What does a binder do with a tryptophan that sits on a helix, broad, flat and greasy, with charged and polar neighbors all around it? That tryptophan is the most distinctive feature of the site we are studying. It belongs to a ubiquitin-like protease family profile domain-containing protein from switchgrass, Panicum virgatum, and the binder facing it is a nanobody. Everything said here about binding is computed, structures and outcomes alike; none of it has been measured in a laboratory.

The target chain reads: MMKLAEEMKCNVGFLDPQIFSATVVQFKSNDVIQAIKKAMNHDYVVSAFNTGSHWVLVIIAMKWNVVWYLDSSKGFPLRKFKDVVTVVNWAYSEYIDPKMKKK

The starting nanobody reads: QVQLVESGGGLVQAGGSLRLSCTASGRTSSIELMAWFRQAPGKERDRVSAIISDGSLTWYHDSVKGRFTISRDNAKNTVYLQMNSLKPEDTAVYYCAADRDQNKLPRYGADYWGQGTQVTVSS

The predicted pose of the binder on its target:
Amino acid sequence: MMKLAEEMKCNVGFLDPQIFSATVVQFKSNDVIQAIKKAMNHDYVVSAFNTGSHWVLVIIAMKWNVVWYLDSSKGFPLRKFKDVVTVVNWAYSEYIDPKMKKK
Amino acid sequence: QVQLVESGGGLVQAGGSLRLSCTASGRTSSIELMAWFRQAPGKERDRVSAIISDGSLTWYHDSVKGRFTISRDNAKNTVYLQMNSLKPEDTAVYYCAADRDQNKLPRYGADYWGQGTQVTVSS
């Protein structure tokens, strides 16, 4: 019983959608990167993401190096999704690099 | 096939400002990211700042956040680094770099490198 409950637990982090948005990615991308880095000790990171025209759900599967989004309107431009993937990769690069951590 | 030429380096007093330029020429259509690195004497080369080709994403090392600004002029194929509130610790050779993959945050290796420009900040 206890082993099954432990195996079913997911370590999920969340991003603040006021920070994780297309506007903040464009104009304050370092703030987005820092927010993602703080969440990287989780298996999954989840956020609503404001594309500038509507909301989508973004899921970052840290363990698998995969980013998904769920968009019922099908209006999320591929270029903007590429930028989300880019800031996730940039945050990961900082997270694993000892020289980028504050000393 | 891509040449990068830096300019704007020099000697400046602490608290001063300097603007570096990097102009790309050749087969520039494949470049997705341009970046600045710096190397102080006896130190490893460090990442400073990066910008993607359409200018919509930028990155800054924590040590320069709020003081340095990266920007670009698409018409001139030129990227700038505006350096304000300069400190003696900013003394280094600054290198322009370019990469064909914007997902590759500025790393040790980039596809193309400039020759570097010296920045010296005196106290």
């Amino acid at each position: 019983m206890m082993k099954l409950a432990e195996e079913m637990k997911c370590n999920v982090g969340f991003l603040d959608p006021q920070i994780f948005s297309a506007t903040v990615v464009q104009f304050k991308s370092n703030d987005v990167i820092q927010a993602i880095k703080k969440a990287m000790n989780h298996d999954y990171v989840v956020s609503a993401f404001n594309t500038g025209s509507h909301w989508v759900l973004v899921i970052i599967a840290m363990k698998w190096n995969v980013v998904w989004y769920l968009d019922s309107s099908k209006g999320f431009p591929l270029r903007k999704f590429k930028d989300v993937v880019t800031v996730v990769n940039w945050a990961y690069s900082e997270y694993i690099d000892p020289k980028m951590k504050k000393k | 096939q891509v040449q990068l030429v830096e300019s704007g380096g020099g000697l400046v007093q602490a608290g001063g400002s300097l603007r570096l330029s990097c102009t790309a020429s050749g087969r520039t259509s494949s470049i997705e990211l341009m970046a600045w690195f710096r190397q102080a004497p006896g130190k490893e080369r460090d990442r400073v700042s990066a910008i993607i080709s359409d200018g919509s994403l930028t990155w800054y090392h924590d040590s320069v956040k709020g003081r340095f600004t990266i920007s670009r002029d698409n018409a001139k194929n030129t990227v700038y680094l505006q350096m304000n509130s300069l400190k003696p610790e900013d003394t280094a050779v600054y290198y322009c770099a370019a990469d064909r993959d914007q997902n590759k945050l500025p790393r040790y290796g980039a596809d193309y490198w400039g020759q570097g420009t010296q920045v010296t900040v005196s106290s």

The tryptophan is Trp90 of the target. In the starting model, five binder side chains rest against it: Leu33 in CDR1, Ile52, Leu57 and Trp59 in CDR2, and Leu105 in CDR3. Around this greasy center run charge pairs, such as the binder's Glu32 with the target's Lys82 and the binder's Asp54 with the target's Arg79. Which of these side chains can change, and into what?

Take CDR3 first. What happens with Leu105Asn, when the old leucine lies against Trp90? The variant is less likely to bind, by the model, so the current lead is still the starting design. Asn105 has no reliable placement at the interface. The likely reason is polarity: asparagine offers an amide where leucine offered a greasy surface to the tryptophan.

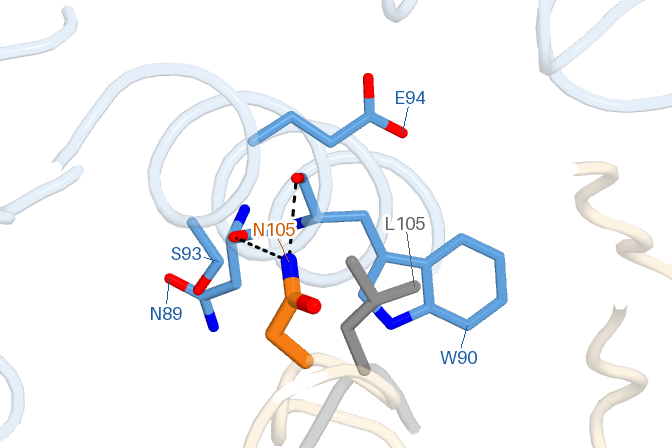
Close-up of Leu105Asn with the target's Asn89, Trp90, Ser93 and Glu94; the old side chain is gray, the new one orange and the target's residues blue. Throughout, dashed lines are the polar contacts of just the one model drawn; the discussion ignores those that don't recur across predictions.

Now CDR2. Ser56 only grazes the target's Val25, Gln26 and Asp83; does the large aromatic ring of Ser56Phe put that spot to better use? The calculation sees almost no difference, and the mutation is not carried forward. Phe56 does settle against Gln26, but a polar glutamine is probably a modest partner for a greasy ring.

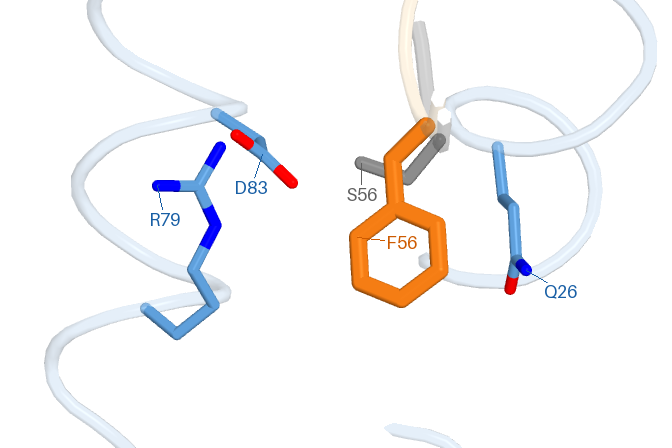
Close-up of Ser56Phe with the target's Gln26, Arg79 and Asp83.

What about a residue that has no steady contact with the target at all? Tyr108, late in CDR3, is one, and the mutation is Tyr108Asn. The prediction stays level, and the current lead is unchanged. Asn108 has no steady contact either. Elsewhere, the binder's Ser56 picks up a hydrogen bond to Asp83, apparently without much consequence.

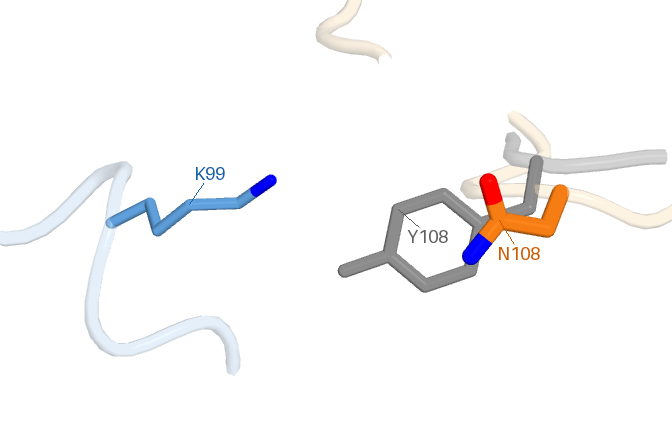
Close-up of Tyr108Asn with the target's Lys99.

Return to CDR2, where Leu57 touches Val25, Asp83, Thr86, Val87 and Trp90 of the target. How much depends on that side chain, if Leu57Gly removes it? The variant is disfavored by the calculation and is set aside. The model no longer places residue 57 with any confidence. Glycine has no side chain to fill the space, which plausibly accounts for the loss.

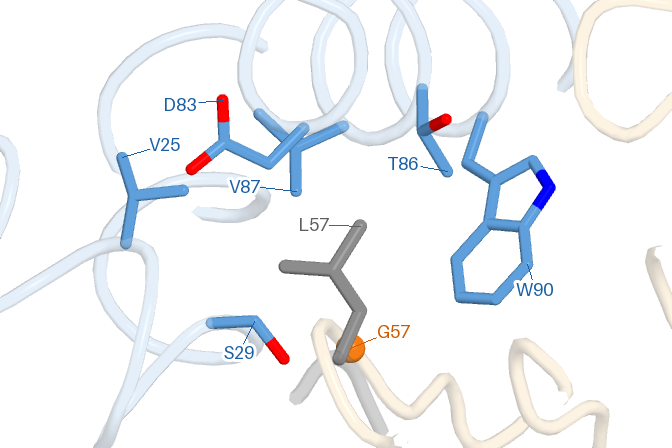
Close-up of Leu57Gly with the target's Val25, Ser29, Asp83, Thr86, Val87 and Trp90.

Can two loops change at once? The variant is Ile52Thr/Gln102Arg. In CDR2, Ile52 leans on Trp90; in CDR3, Gln102 lies along Lys82, hydrogen-bonds to Thr86 and, through its own backbone, to Trp90. The modelled interface improves, and this pair becomes the current lead. Thr52 still touches Trp90. Arg102 keeps the old contacts and adds a salt bridge to Asp83, though it also sits near the positive charge of Lys82. Ser56 gains a hydrogen bond to Asp83 as well. The new charge pair is an attractive explanation, but the two mutations are never tested apart.

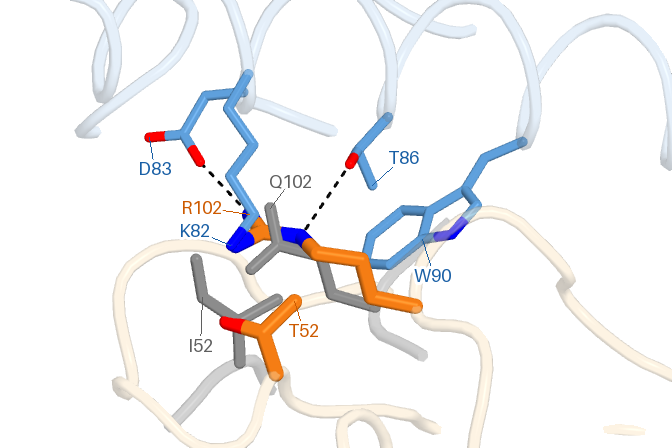
Close-up of Ile52Thr/Gln102Arg with the target's Lys82, Asp83, Thr86 and Trp90.

If one salt bridge may help, does losing another hurt? Arg107 in CDR3 pairs with the target's Asp97, and Arg107Tyr gives up that charge. The score card, so to speak, hardly moves: the variant is about as likely to bind as before, by the model, and the current lead stays. Tyr107 lies against Asp97 instead. Perhaps that contact makes up for the missing charge, or perhaps the charge pair contributes little here.

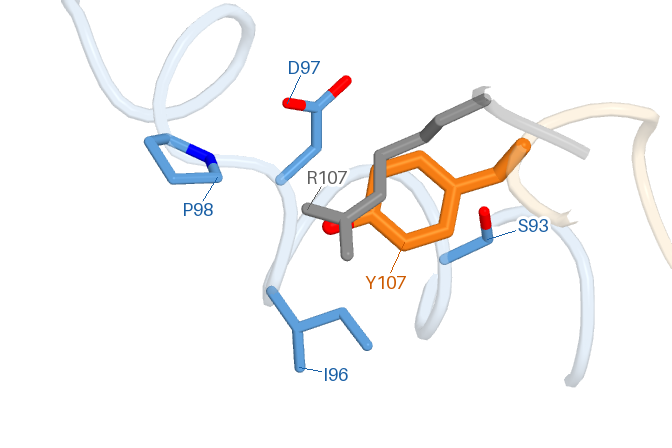
Close-up of Arg107Tyr with the target's Ser93, Ile96, Asp97 and Pro98.

What if the charge at position 102 is reversed? The variant is Arg102Asp/Asn103Asp, again in CDR3. Arg102 has its salt bridge to Asp83 and its contacts with Lys82, Thr86 and Trp90; Asn103 hydrogen-bonds to Thr86 and touches Asn89. This variant is much less likely to bind, by the model, and is dropped. Neither aspartate finds a dependable position. An acid at 102 would face Asp83 with the same negative charge, a likely source of trouble, though the share due to residue 103 is unknown.

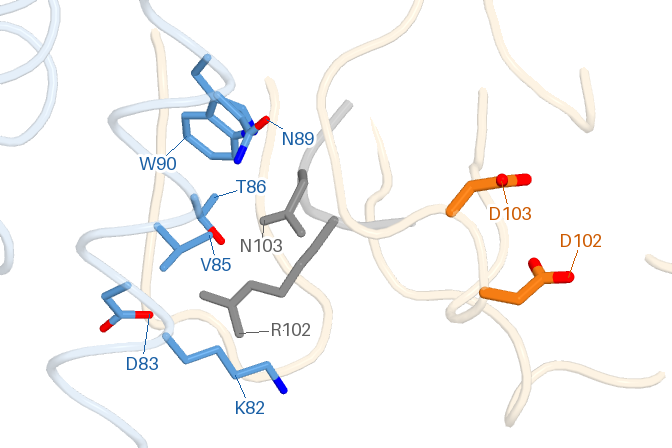
Close-up of Arg102Asp/Asn103Asp, laid onto the earlier design's pose, with the target's Lys82, Asp83, Val85, Thr86, Asn89 and Trp90.

Does a proline that has no steady contact with the target deserve attention? Pro106 sits in CDR3, and the mutation is Pro106Ile. It is favored by the calculation, and isoleucine joins the current lead. Yet Ile106 shows no steady contact at this stage either. The one listed gain is a hydrogen bond from the backbone of the binder's Arg45 to Lys99, some way from the mutation. The contacts do not really explain the improvement.

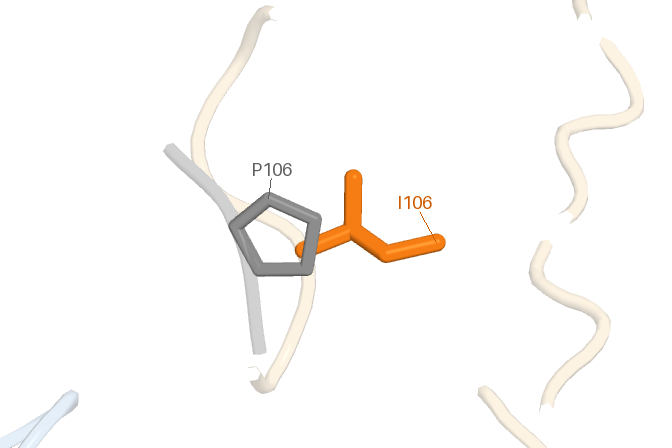
Close-up of Pro106Ile, where no target residue is close enough to be drawn.

Tyr108 still has no steady contact. With isoleucine now at 106, what does Tyr108Gly do? The prediction improves again, and glycine is carried forward. Gly108 touches nothing steadily, but the whole binder shifts on the target. Glu32 now pairs with Lys82, Arg47 lies against Trp90, and Leu57 reaches Ser29; in exchange, Leu33 leaves Trp90 and Arg47 leaves Asp97, while Arg45 loses its bond to Lys99. Glycine's small size and flexibility may let the loop settle differently. Asparagine made no difference here, but it was tried before the changes at 52, 102 and 106, so the comparison is not clean.

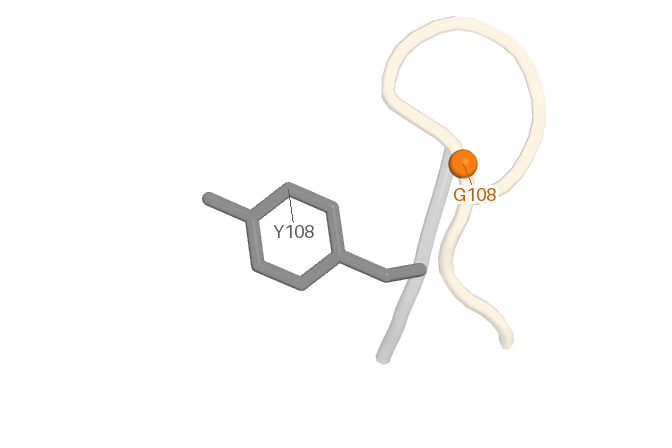
Close-up of Tyr108Gly, the old binder laid onto the new pose, where no target residue is close enough to be drawn.

In this shifted pose, Leu57 touches Val25, Ser29, Asp83 and Thr86. Is a smaller greasy residue enough, as in Leu57Ala? The modelled interface deteriorates badly, and leucine stays. Ala57 has no trustworthy placement. Alanine is still apolar, so the missing bulk is the likely problem, in line with what glycine does at this position.

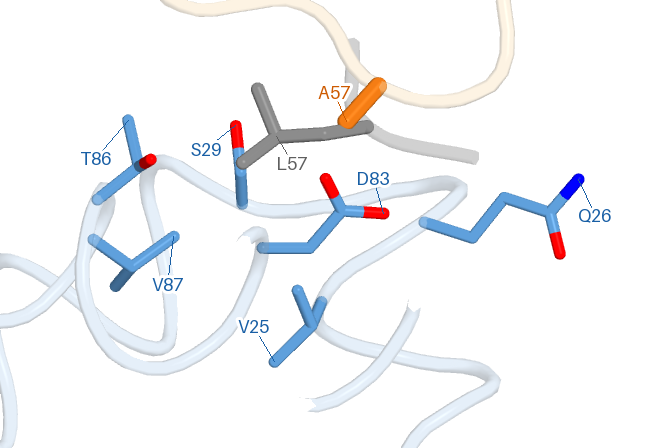
Close-up of Leu57Ala with the target's Val25, Gln26, Ser29, Asp83, Thr86 and Val87.

The shift also brings Ile106 into play: it now lies against Asn89 and Trp90, and its backbone hydrogen-bonds to Ser93. What does Ile106Ser change? By the model, binding becomes far less likely, and the mutation is rejected. Ser106 keeps Trp90 and the backbone bond but leaves Asn89. In CDR2, Thr58 loses its hydrogen bonds to Gln26, while Leu57, Trp59 and Lys65 pick up contacts with Val87, Glu94 and Asn30. Serine is small and polar, so it probably covers the tryptophan less well.

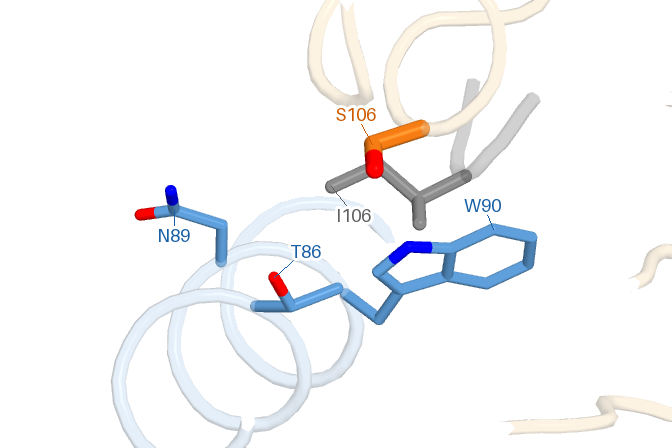
Close-up of Ile106Ser with the target's Thr86, Asn89 and Trp90.

Would a larger ring at the same place do better, as in Ile106His, given that isoleucine touches Asn89 and Trp90? The calculation strongly disfavors it, and isoleucine remains. His106 touches Asn89, Trp90 and Ser93, so contact is not what is missing. But the binder shifts, Ser56 loses Asp83, Thr58 loses Gln26, and the binder's Asp46 comes near Asp97, a clash of like charges. Histidine's polar ring may simply not suit the place isoleucine holds.

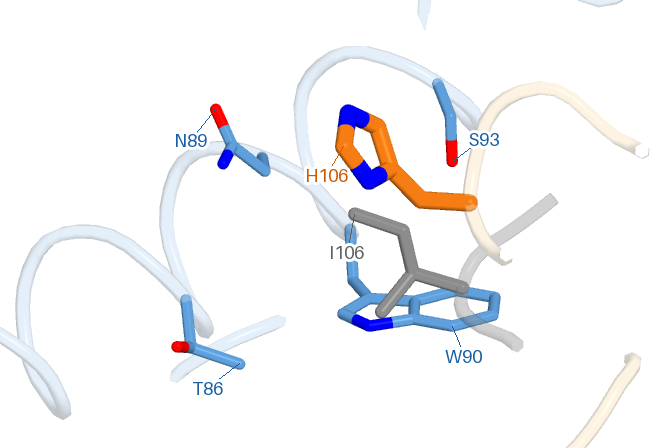
Close-up of Ile106His with the target's Thr86, Asn89, Trp90 and Ser93.

Next, a double change: Leu57Pro/Ile106Tyr. Leu57 holds Val25, Ser29, Asp83 and Thr86; Ile106 holds Asn89, Trp90 and the backbone bond to Ser93. The prediction falls sharply, and neither mutation is kept. Pro57 retains only Val25 and Asp83, and Tyr106 only Asn89. The pose moves, Glu44 loses its salt bridge to Lys99, and Ser56 and Thr58 lose hydrogen bonds to Asp83 and Gln26. Two greasy anchors are altered together, so the blame cannot be divided.

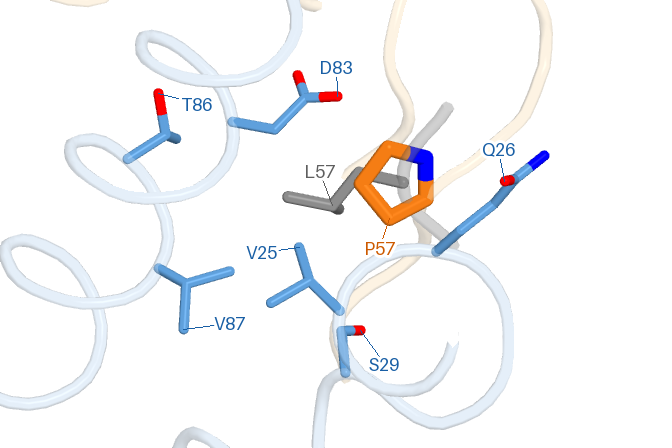
Close-up of the Leu57Pro part of Leu57Pro/Ile106Tyr with the target's Val25, Gln26, Ser29, Asp83, Thr86 and Val87.

And tyrosine at 106 with leucine left at 57? The variant is Asn103Asp/Ile106Tyr; Asn103 now has only a slight contact with Asn89, while Ile106 has its usual partners. Again binding is much less likely, by the model, and the current lead holds. Tyr106 touches Asn89, Trp90 and Ser93, while Asp103 touches nothing steadily. The pose shifts, and Thr58 loses its hydrogen bonds to Gln26 and Phe27. Tyrosine's size may force that shift, but Asn103Asp is a second suspect.

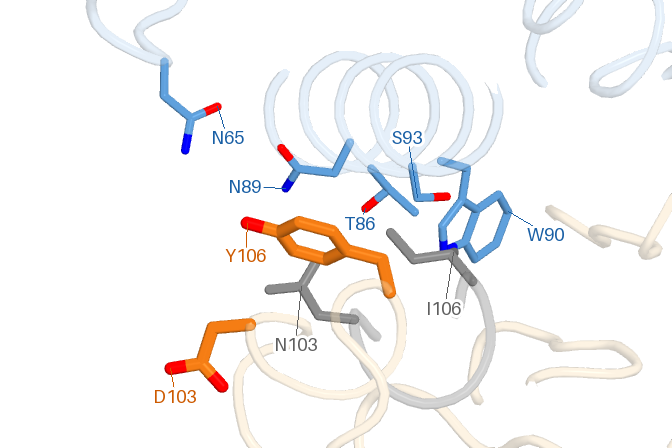
Close-up of Asn103Asp/Ile106Tyr with the target's Asn65, Thr86, Asn89, Trp90 and Ser93.

Can the tip of CDR2 carry more bulk? In Gly55Tyr/Ser56Lys, Gly55 has only a passing contact with Gln26, and Ser56 hydrogen-bonds to Asp83. The variant is heavily disfavored by the calculation and goes no further. Neither new side chain is placed reliably. Lysine's charge should suit Asp83, so charge there is not an obvious culprit; crowding from two much larger side chains is a reasonable guess.

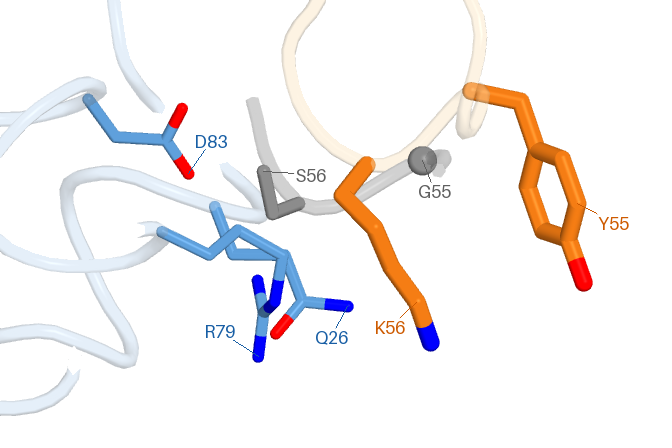
Close-up of Gly55Tyr/Ser56Lys with the target's Gln26, Arg79 and Asp83.

How much rests on Asp83? Ser56Ala/Arg102Pro touches two of its partners at once: Ser56 hydrogen-bonds to it, and Arg102 forms a salt bridge with it while also contacting Lys82 and Thr86. The modelled interface is far weaker, and both old residues stay. Neither new residue has a confident position. Alanine and proline can offer Asp83 neither a side-chain hydrogen bond nor a charge, which likely matters, though the two losses are not separated.

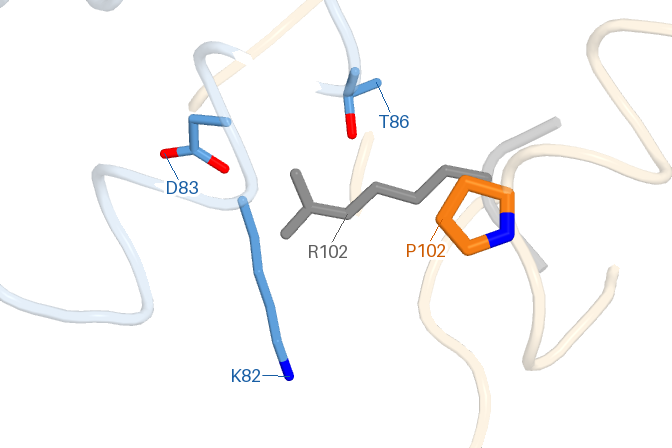
Close-up of the Arg102Pro part of Ser56Ala/Arg102Pro with the target's Lys82, Asp83 and Thr86.

Might a very large aromatic at 106 compensate for an empty 102? The variant is Arg102Gly/Ile106Trp, replacing the arginine that pairs with Asp83 and the isoleucine that lies on Asn89 and Trp90. The model's answer is a steep drop, and the current lead is unchanged. Neither residue is placed with confidence. Glycine removes the charge for Asp83, and tryptophan is much bulkier than isoleucine; either could be responsible.

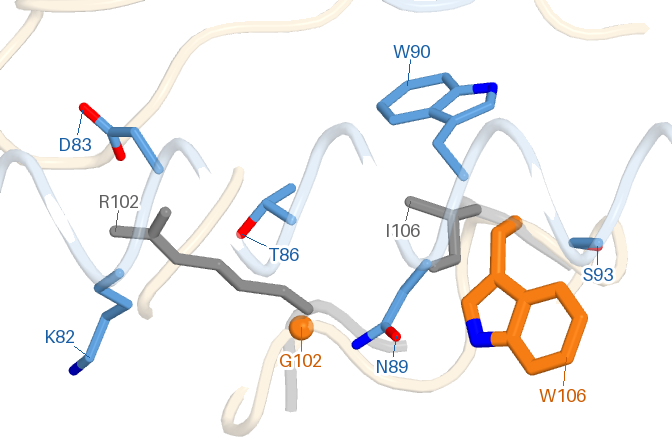
Close-up of Arg102Gly/Ile106Trp, laid onto the earlier design's pose, with the target's Lys82, Asp83, Thr86, Asn89, Trp90 and Ser93.

Is it leucine's size that counts at 57, or its greasiness? Thr52Ser/Leu57Asn swaps in a polar side chain not far from leucine's size. Thr52 now has only a light contact with Asp83; Leu57 has Val25, Ser29, Asp83 and Thr86. Binding is predicted to be far less likely, and the pair is discarded. Both new residues lack a dependable placement. The polar amide is probably a poor match for Val25, although Thr52Ser is not ruled out.

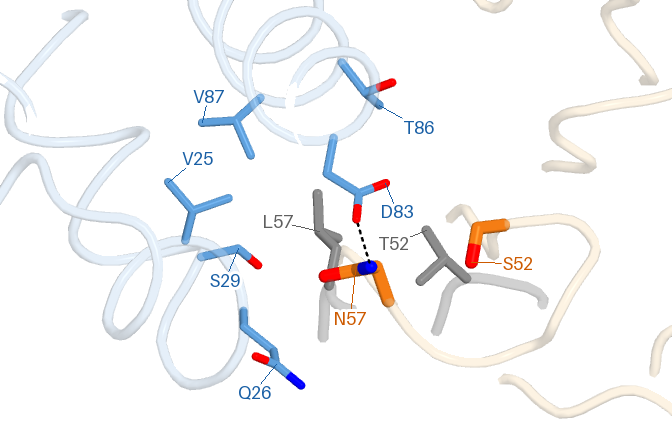
Close-up of Thr52Ser/Leu57Asn with the target's Val25, Gln26, Ser29, Asp83, Thr86 and Val87.

Finally, what if position 106 goes back to its original residue, now that glycine is at 108? Ile106Pro replaces the isoleucine on Asn89 and Trp90. The calculation turns strongly against it, and isoleucine is kept. Pro106 touches the same two residues and keeps the backbone bond to Ser93, so local contacts do not explain the drop. The pose shifts, however, and Thr58 loses its hydrogen bonds to Gln26 and Phe27. Proline's rigidity may be what disturbs the fit.

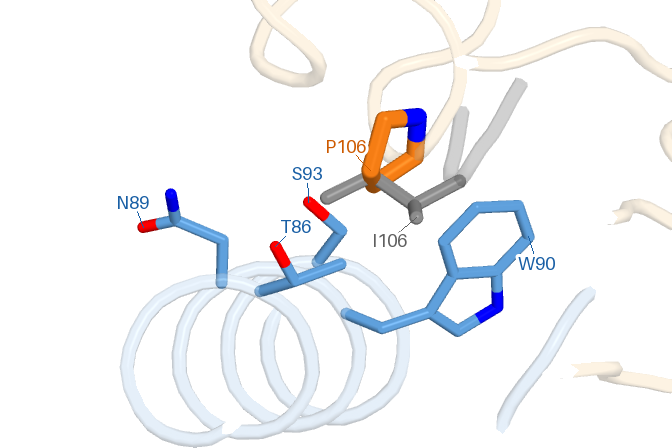
Close-up of Ile106Pro with the target's Thr86, Asn89, Trp90 and Ser93.

So where does this leave us? The best design carries Ile52Thr, Gln102Arg, Pro106Ile and Tyr108Gly, and it is predicted to be far more likely to bind than the starting nanobody.

The final nanobody reads: QVQLVESGGGLVQAGGSLRLSCTASGRTSSIELMAWFRQAPGKERDRVSAITSDGSLTWYHDSVKGRFTISRDNAKNTVYLQMNSLKPEDTAVYYCAADRDRNKLIRGGADYWGQGTQVTVSS

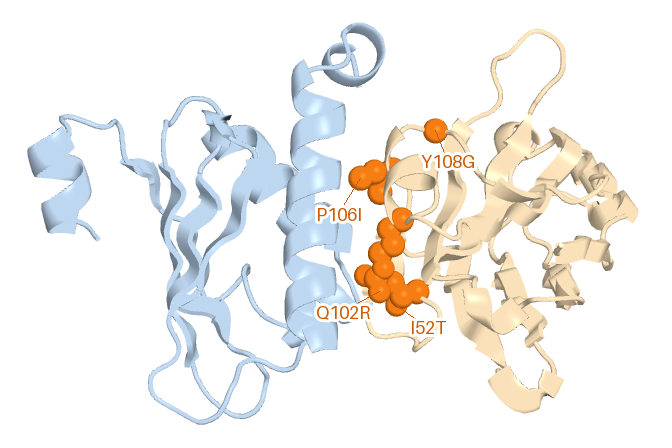
The whole final complex, with the target pale blue, the binder pale orange and the side chains that differ from the start shown as orange spheres.

What, then, does this target want from a binder, as far as the predictions go? At 57 they favor leucine, a full-sized greasy side chain against Val25 and Thr86. Glycine and alanine, each tried alone, lower the prediction; asparagine and proline do so too, but in company with other mutations.

At 106 they favor isoleucine beside Trp90 and Asn89. Serine, histidine and proline each lose heavily on their own, and tyrosine and tryptophan lose in pairs. Touching the tryptophan is not enough: wherever a replacement at 106 is still modelled in place, Thr58 gives up hydrogen bonding to Gln26. A good side chain here seems to be one that lets CDR2 keep its grip as well.

At 102 the predictions favor arginine, whose positive charge meets Asp83 and apparently outweighs the nearby Lys82. Aspartate, proline and glycine there all coincide with large drops, always alongside a second mutation. Serine at 56 adds a hydrogen bond to the same Asp83, and nothing tried in its place does better. Leucine at 105 is worth keeping, since asparagine is disfavored.

Position 108 teaches something different: a residue without contacts can still matter, and glycine there is favored once isoleucine is at 106. Arg107, by contrast, seems open to change, at least to tyrosine. What to avoid, then, is shrinking or polarizing the greasy anchors, placing an acid opposite Asp83, and judging a mutation at 106 only by what it touches.